# A nanobody against ferredoxin

A cysteine set between two glycines marks this site on ferredoxin, an iron-sulfur electron carrier. Beside its loop lie an alanine-rich helix, an acidic helix and a proline-containing loop.

Target sequence: MAYKILHDRNACIGCGACVAACDKFWSLKNGKSSLKGAKKVGINFELEVEDLGCNKDAAEVCPVNCIHIIDMKTGKKII

Starting nanobody: EVQLVESGGGLVQPGGSLRLSCAASGRIDSNYVMGWFRQAPGKGRELVASIVLRLDRTYYPDSVEGRFTISRDNAKRMVYLQMNSLRAEDTAVYYCAAFEVSRGTLLYEYWGQGTQVTVSS

Predicted complex (target, then binder):
Amino acid sequence: MAYKILHDRNACIGCGACVAACDKFWSLKNGKSSLKGAKKVGINFELEVEDLGCNKDAAEVCPVNCIHIIDMKTGKKII
Amino acid sequence: EVQLVESGGGLVQPGGSLRLSCAASGRIDSNYVMGWFRQAPGKGRELVASIVLRLDRTYYPDSVEGRFTISRDNAKRMVYLQMNSLRAEDTAVYYCAAFEVSRGTLLYEYWGQGTQVTVSS
Repeated sequence: MAYKILHDRNACIGCGACVAACDKFWSLKNGKSSLKGAKKVGINFELEVEDLGCNKDAAEVCPVNCIHIIDMKTGKKII
Repeated sequence: EVQLVESGGGLVQPGGSLRLSCAASGRIDSNYVMGWFRQAPGKGRELVASIVLRLDRTYYPDSVEGRFTISRDNAKRMVYLQMNSLRAEDTAVYYCAAFEVSRGTLLYEYWGQGTQVTVSS
């Protein structure tokens, strides 16, 4: 898998921006964003993907910086 | 600085329609997420519509999808909420909000004063 997406759901304010940007991967559940198919790892929900798709847009529009993306080949934080 | 002023609230019968307006007094550009939230007495504030201006993409929760429509007029610095098929449970104070976001970081957060919508016979 090329990328890891991390979601700190506790920090999410439920503004719907990430779902608007990326409804393929994101939904709103119980007033907060939910990353489809993610597994809980510590405080984060994590998903590994081959292609980011719209997830970079989702992370960039999040007003509370609750979505992070790591390039798994380099280990570098994209966002 | 941006100031947001809502208008268009009022009393309406079940099944009726109402259009809320949100006037922005400052620059709103592509880095903004605009939203409508509502708060009924004794309840928390909940999202009813949002638009990501950079992407021209909208979101609605299931409770209002198909009934509410968010839209914008950039030239007039306006954001609207068209509410159709109104129900008693839509009774709330409706707030316009603007979030200026750069690369996932909130730069500024603005809220209007709210406008009351009452759906009652």

Both chains are numbered sequentially, with no antibody numbering scheme. All structures and binding effects here are computed, and only experiments could confirm them.

The cysteine is C15. In the starting model, the binder's CDR2 runs from there along the target's A17–A21 stretch and reaches D57 and E60, while CDR3 covers the target's P63. Each variant is made from the best design so far, the incumbent, and compared with it.

## CDR2 and the alanine-rich helix

S50T+Y59M is predicted to bind much more tightly and becomes the incumbent. Threonine keeps the serine's hydrogen bond to the target's C15 backbone and adds packing on G16. Methionine covers the target's V19, A20 and L28, as tyrosine did. An extra methyl and a more flexible side chain may fit this nonpolar surface better, though their contributions cannot be separated.

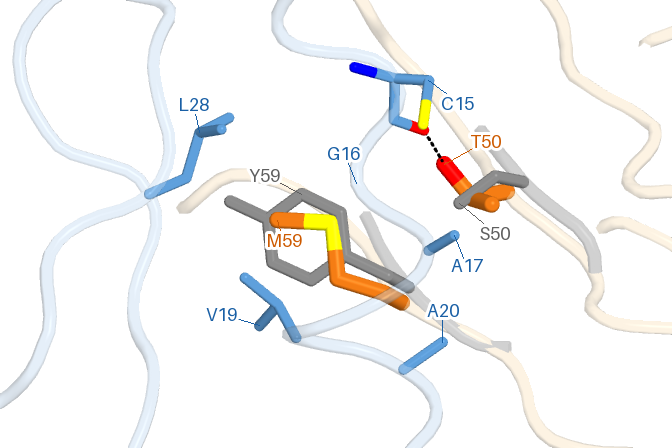
S50T+Y59M near target C15, G16, V19, A20 and L28, with old side chains gray, new ones orange and target residues blue. In every panel, a dashed line is a polar contact in that particular model; some don't hold up in repeat predictions, and the text doesn't count them.

R57I+F99L is strongly disfavored by the calculation, which cannot place it reliably. The binder's R57 had packed on the target's A20 and hydrogen-bonded to its backbone, while F99 in CDR3 lay against C15. Isoleucine cannot donate that bond and leucine offers less surface, so either could be responsible.

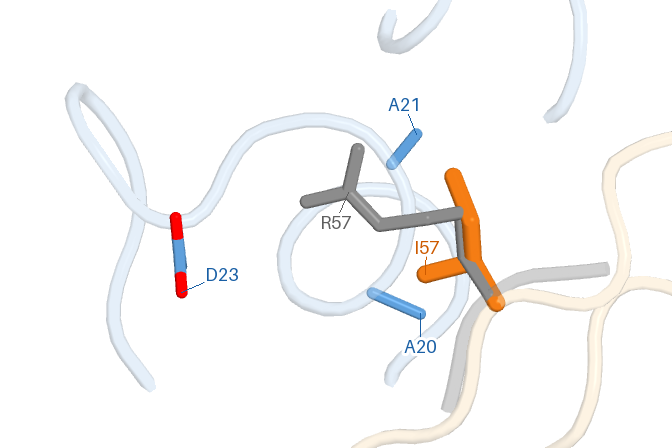
R57I, overlaid on the earlier pose, near target A20, A21 and D23.

V52W is predicted to bind much more weakly. Valine sits against the target's A17 and V61. Tryptophan leaves A17 and reaches A21 and D57, which the binder's L55 no longer touches, suggesting that the large ring displaces its neighbor.

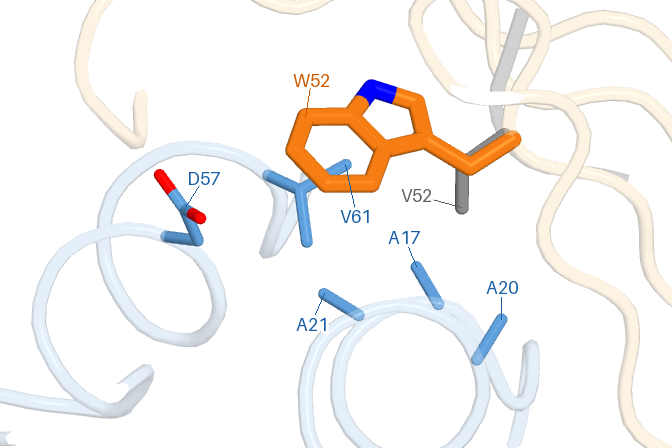
V52W among target A17, A20, A21, D57 and V61.

## Around the cysteine loop

The calculation favors V33P, and it is carried forward. This CDR1 position keeps its contact with the target's A17 and now touches P63 too. The binder's F99 also gains P63, and L107 gains P63 and V64, although the salt bridge from R54 to the target's D57 and some packing elsewhere are lost. The compact ring may help CDR1 and CDR3 close around the target's proline.

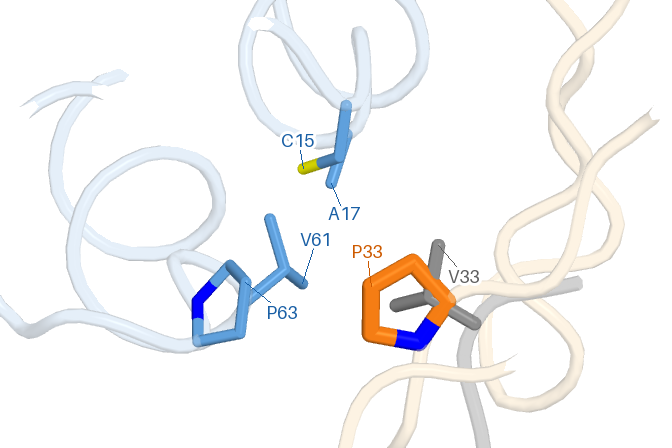
V33P beside target C15, A17, V61 and P63.

T50S+M59Y, which restores the starting residues, is predicted to bind more weakly. Both positions keep their target partners, so local contacts do not explain it. Farther off, the binder's L106 gains contacts with the P63–V64 loop as L107 loses them. The threonine and methionine pair stays.

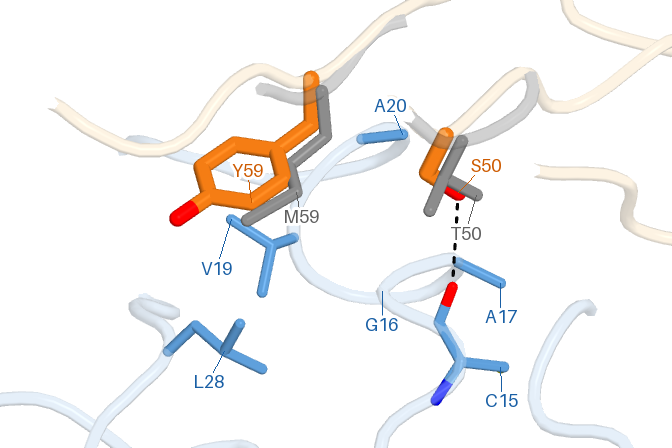
T50S+M59Y near target C15, G16, V19, A20 and L28.

T50L+V52W is heavily disfavored and yields no dependable model of the complex. Leucine lacks the hydroxyl that bonds to the target's C15 backbone, and tryptophan was already costly alone, so the leucine's share is unknown.

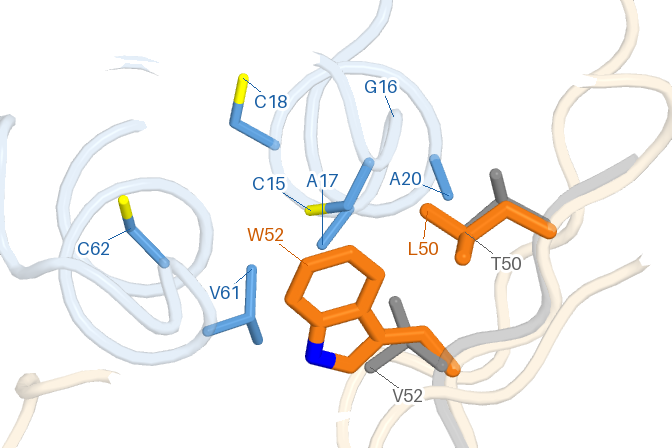
T50L+V52W, overlaid on the earlier pose, near target C15, G16, A17 and V61.

For T58S+F99L, predicted binding is much weaker. Position 58 in CDR2 only grazes the target's A20 with either residue. F99 spans the target's I13, C15 and P63, whereas leucine keeps only P63, and the binder's L107 loses P63 and V64. The missing ring is the likelier cause, though it is not tested alone.

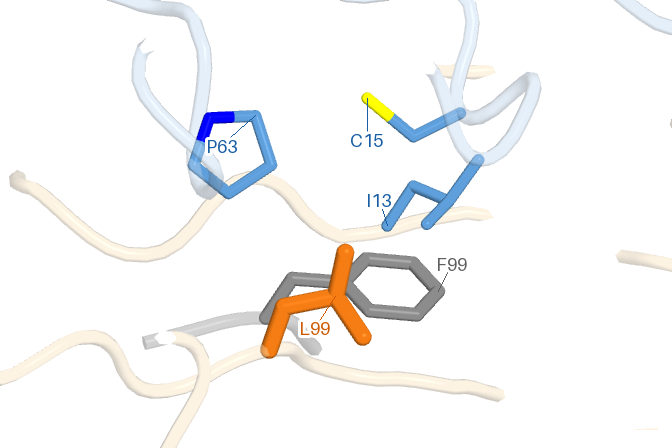
F99L facing target I13, C15 and P63.

P33W+R57W is strongly disfavored, and its position on the target is uncertain. One tryptophan replaces the proline fitted against the target's A17 and P63. The other replaces an arginine that bonds to the A20 backbone and, in this incumbent, forms a salt bridge with D23. Crowding and the lost charge are both plausible causes.

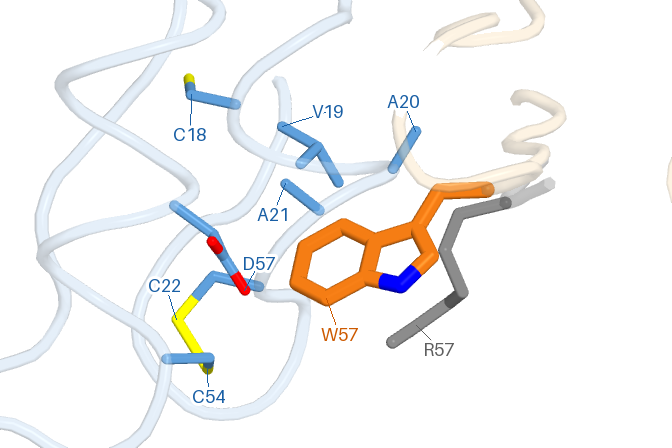
R57W, overlaid on the earlier pose, near target V19, A20, A21 and D57.

T50H+T58Y also fares far worse in the calculation, with no trustworthy binding geometry. Threonine 50 sits right against the target's C15 and G16, where a histidine ring may not fit. Tyrosine adds bulk at a position that only brushed A20, and it may contribute too.

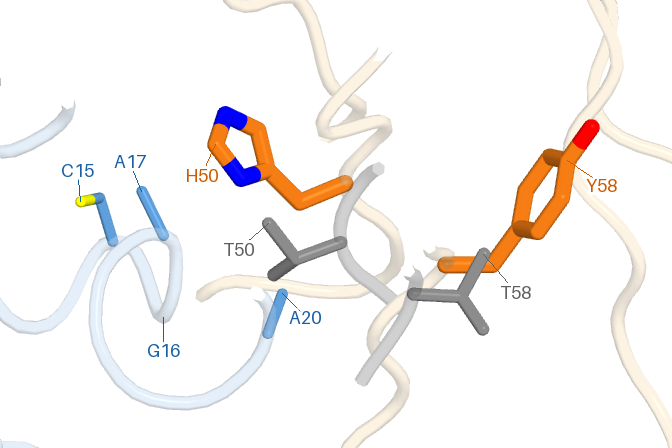
T50H+T58Y near target C15, G16, A17 and A20.

## The acidic helix and the rim of the site

T50G+L55I is predicted to bind much more weakly, without settling into a clear pose. Glycine gives up both the bond to the target's C15 and the side chain that meets G16. Isoleucine moves the branch point of a CDR2 residue resting on the target's A21 and D57, which could spoil that fit as well.

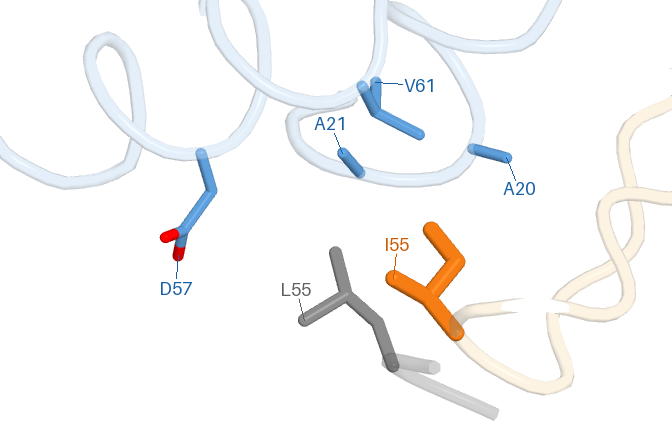
L55I near target A20, A21, D57 and V61.

The calculation disfavors L55Y+V101I. Tyrosine keeps the target's A21 and D57, adds V61 and hydrogen-bonds to D57. Isoleucine in CDR3 adds V61 to the valine's contact with P63. These gains do not explain the result, although two larger residues converging on V61 might strain the fit.

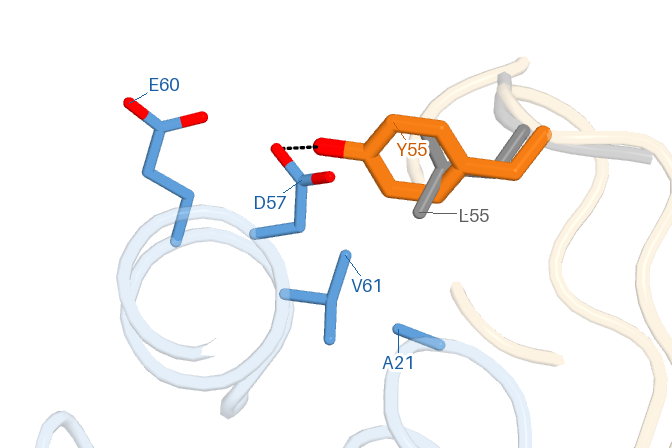
L55Y beside target A21, D57, E60 and V61.

G104A leaves predicted binding essentially unchanged and is not kept. This CDR3 glycine just skims the target's N65, and alanine makes no lasting contact. In CDR1, N31 gains a hydrogen bond to the target's E60 backbone and Y32 gains packing on C62 and P63, with no evident net benefit.

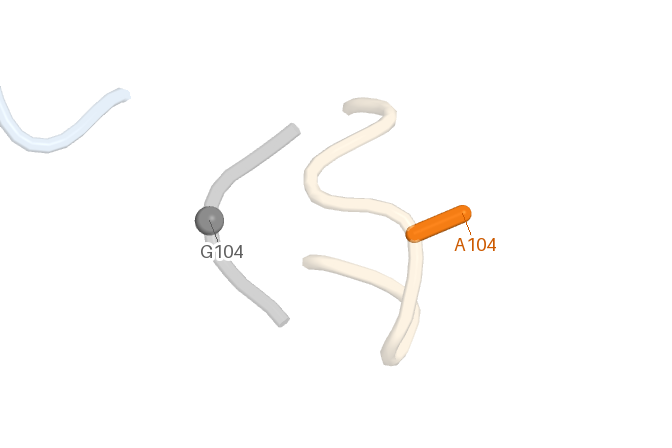
G104A, with the old binder overlaid on the new pose and no target residue near enough to draw.

## Across the center of the site

P33L is predicted to bind more weakly. Leucine retains the target's A17 and P63 and adds C15, but the binder's F99 loses C15, and L107 loses P63 and V64. Despite some gains elsewhere, the longer side chain seems to disturb the CDR3 packing that proline allows.

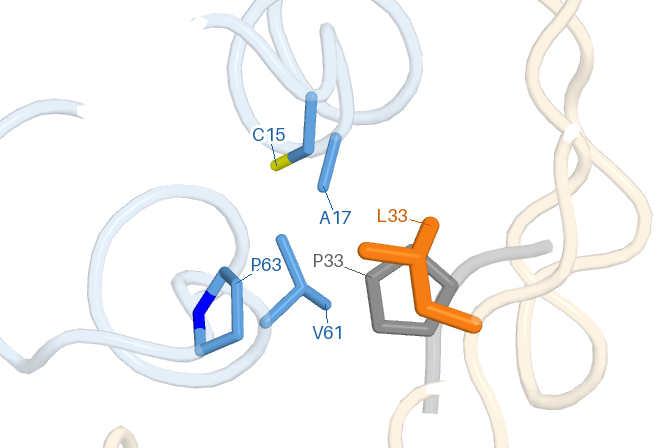
P33L among target C15, A17, V61 and P63.

R57K+M59V is strongly disfavored, with no convincing arrangement of the complex. Lysine keeps the charge of the arginine that paired with the target's D23 but offers fewer hydrogen-bond donors. Valine may be too short to cover the target's V19, A20 and L28 as methionine does.

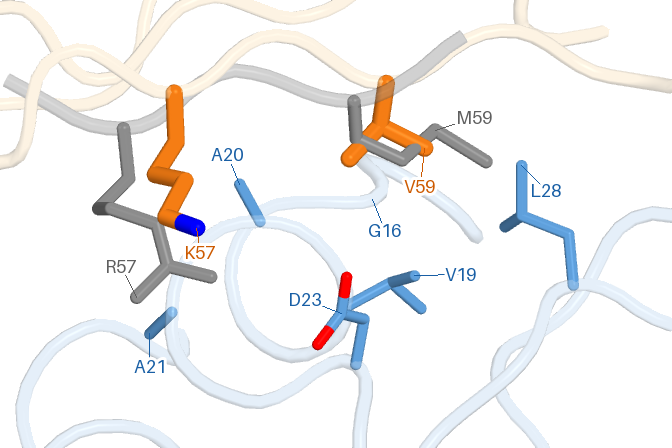
R57K+M59V near target V19, A20, D23 and L28.

With V52T+G104Y, the calculation points to much weaker binding. Threonine holds the target's A17 but loses V61, perhaps because a hydroxyl suits this nonpolar spot poorly. Tyrosine reaches the target's C-terminus, bonding to the I78 backbone and packing on I79, while the binder's L107 loses P63. Either mutation could carry the cost.

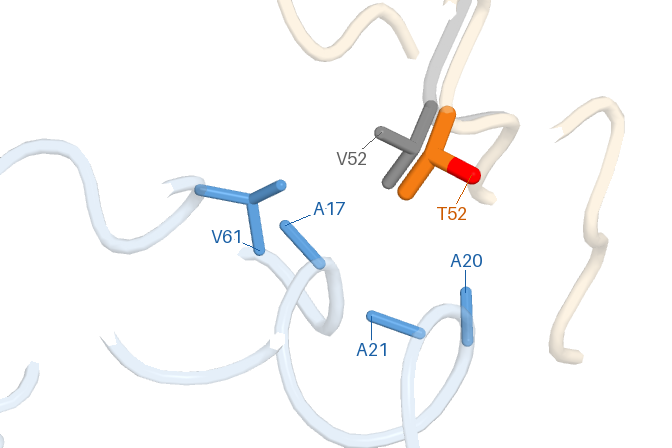
V52T near target A17, A20, A21 and V61.

R57K alone is predicted to bind about as well as the incumbent, so arginine stays. Lysine packs on the target's A20 and A21 and moves the backbone hydrogen bond to A21, without the D23 salt bridge. That bridge therefore looks dispensable, and the cost of R57K+M59V probably comes from the valine or from the combination.

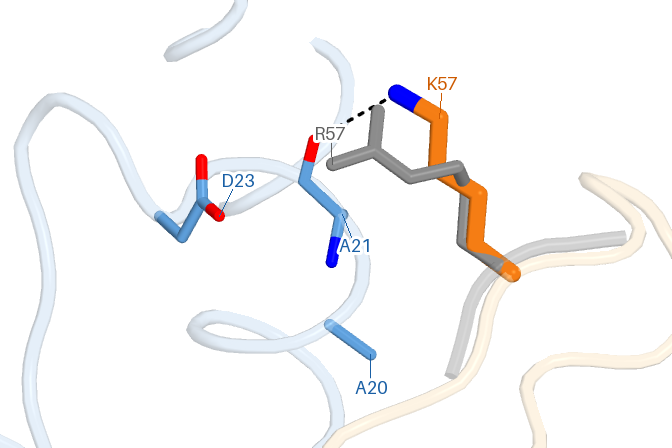
R57K beside target A20, A21 and D23.

## The proline loop and the neighboring helices

G104S+L107F is predicted to bind more tightly and becomes the incumbent. Serine makes no persistent target contact. Phenylalanine covers the target's I13, P63 and V64, as leucine did, but with a broader nonpolar face. The binder's N31 gains a bond to the E60 backbone, and Y32 packs on V61 and C62. Similar CDR1 gains brought no benefit with G104A, which hints at the phenylalanine without isolating it.

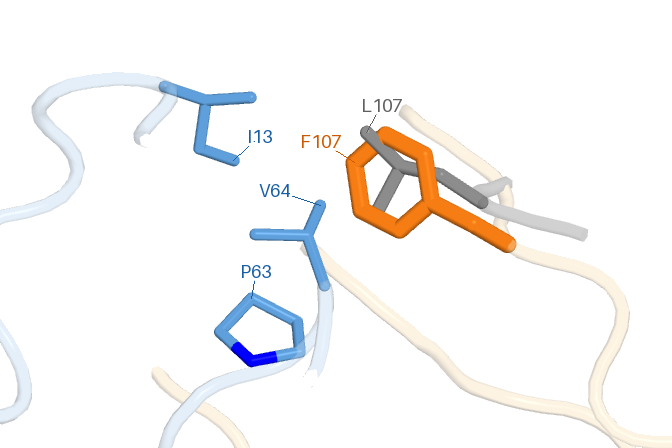
L107F against target I13, P63 and V64.

V52P is heavily disfavored, leaving the pose unresolved. Proline removes a backbone NH and restricts the chain, so it may distort CDR2 where valine meets the target's A17 and V61.

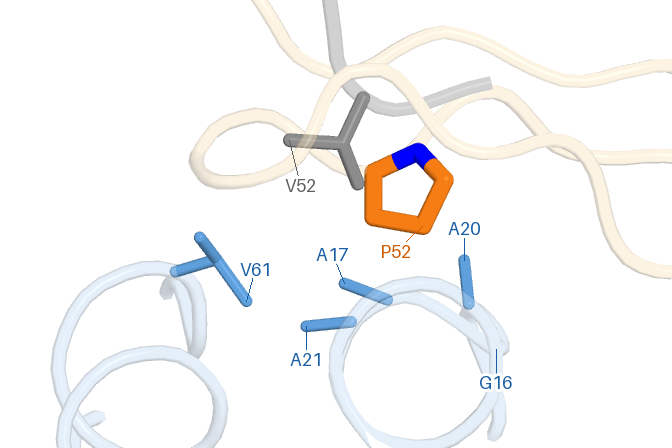
V52P, overlaid on the earlier pose, near target A17, A20, A21 and V61.

V52G is likewise predicted to bind much more weakly, with no reliable placement. Losing the side chain presumably leaves a gap against the target's A17 and V61 and loosens the loop. Valine's size and branched, nonpolar shape both appear to matter.

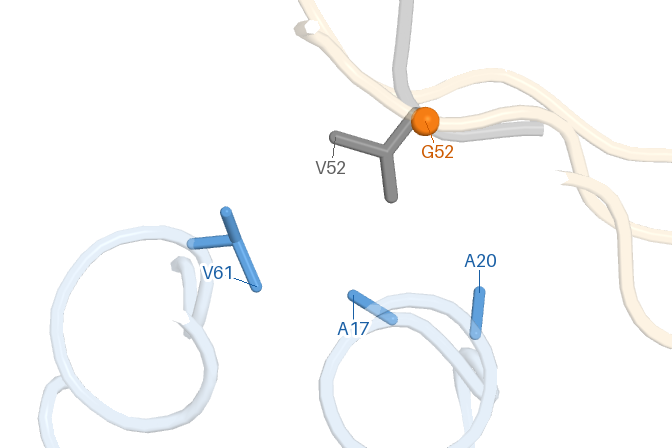
V52G, overlaid on the earlier pose, near target A17, A20 and V61.

## The interface as a whole

The best design carries V33P+S50T+Y59M+G104S+L107F. It has a confidently modelled interface and is predicted to bind much more tightly than the starting nanobody.

Final nanobody: EVQLVESGGGLVQPGGSLRLSCAASGRIDSNYPMGWFRQAPGKGRELVATIVLRLDRTMYPDSVEGRFTISRDNAKRMVYLQMNSLRAEDTAVYYCAAFEVSRSTLFYEYWGQGTQVTVSS

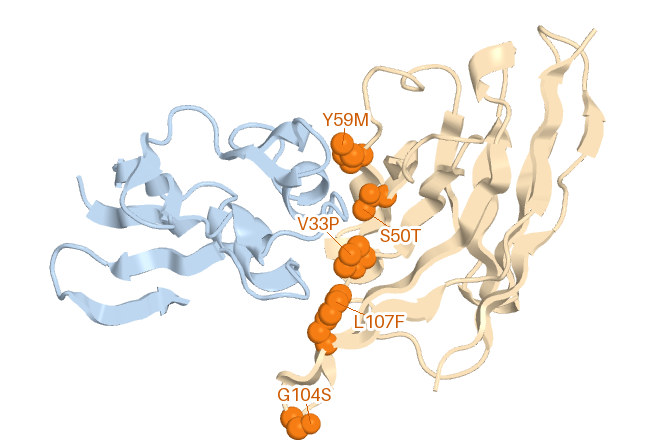
The final complex, with the target pale blue, the binder pale orange and side chains that differ from the start as orange spheres.

The predictions favor compact side chains at the center: proline at binder position 33 against the target's C15, A17 and P63, threonine at 50 bonded to the C15 backbone, and valine at 52 between A17 and V61. Around these they favor broader nonpolar cover, with methionine at 59 over V19, A20 and L28, and phenylalanines at 99 and 107 over I13 and P63. The support for 50, 59, 99 and 107 comes only from paired mutations.

At the rim, the favored designs keep leucine at 55 on the target's A21 and D57, arginine at 54 paired with E60, and valine at 101 on P63. Position 57 accepts either arginine or lysine, each long enough to pack on the helix and bond to its backbone, and 104 tolerates small residues. The calculations argue against bulk at 33, 50 or 52, against glycine or proline at 52, and probably against trimming 59 or 99. Extra contacts at one position are a poor guide when they cost its neighbors their packing.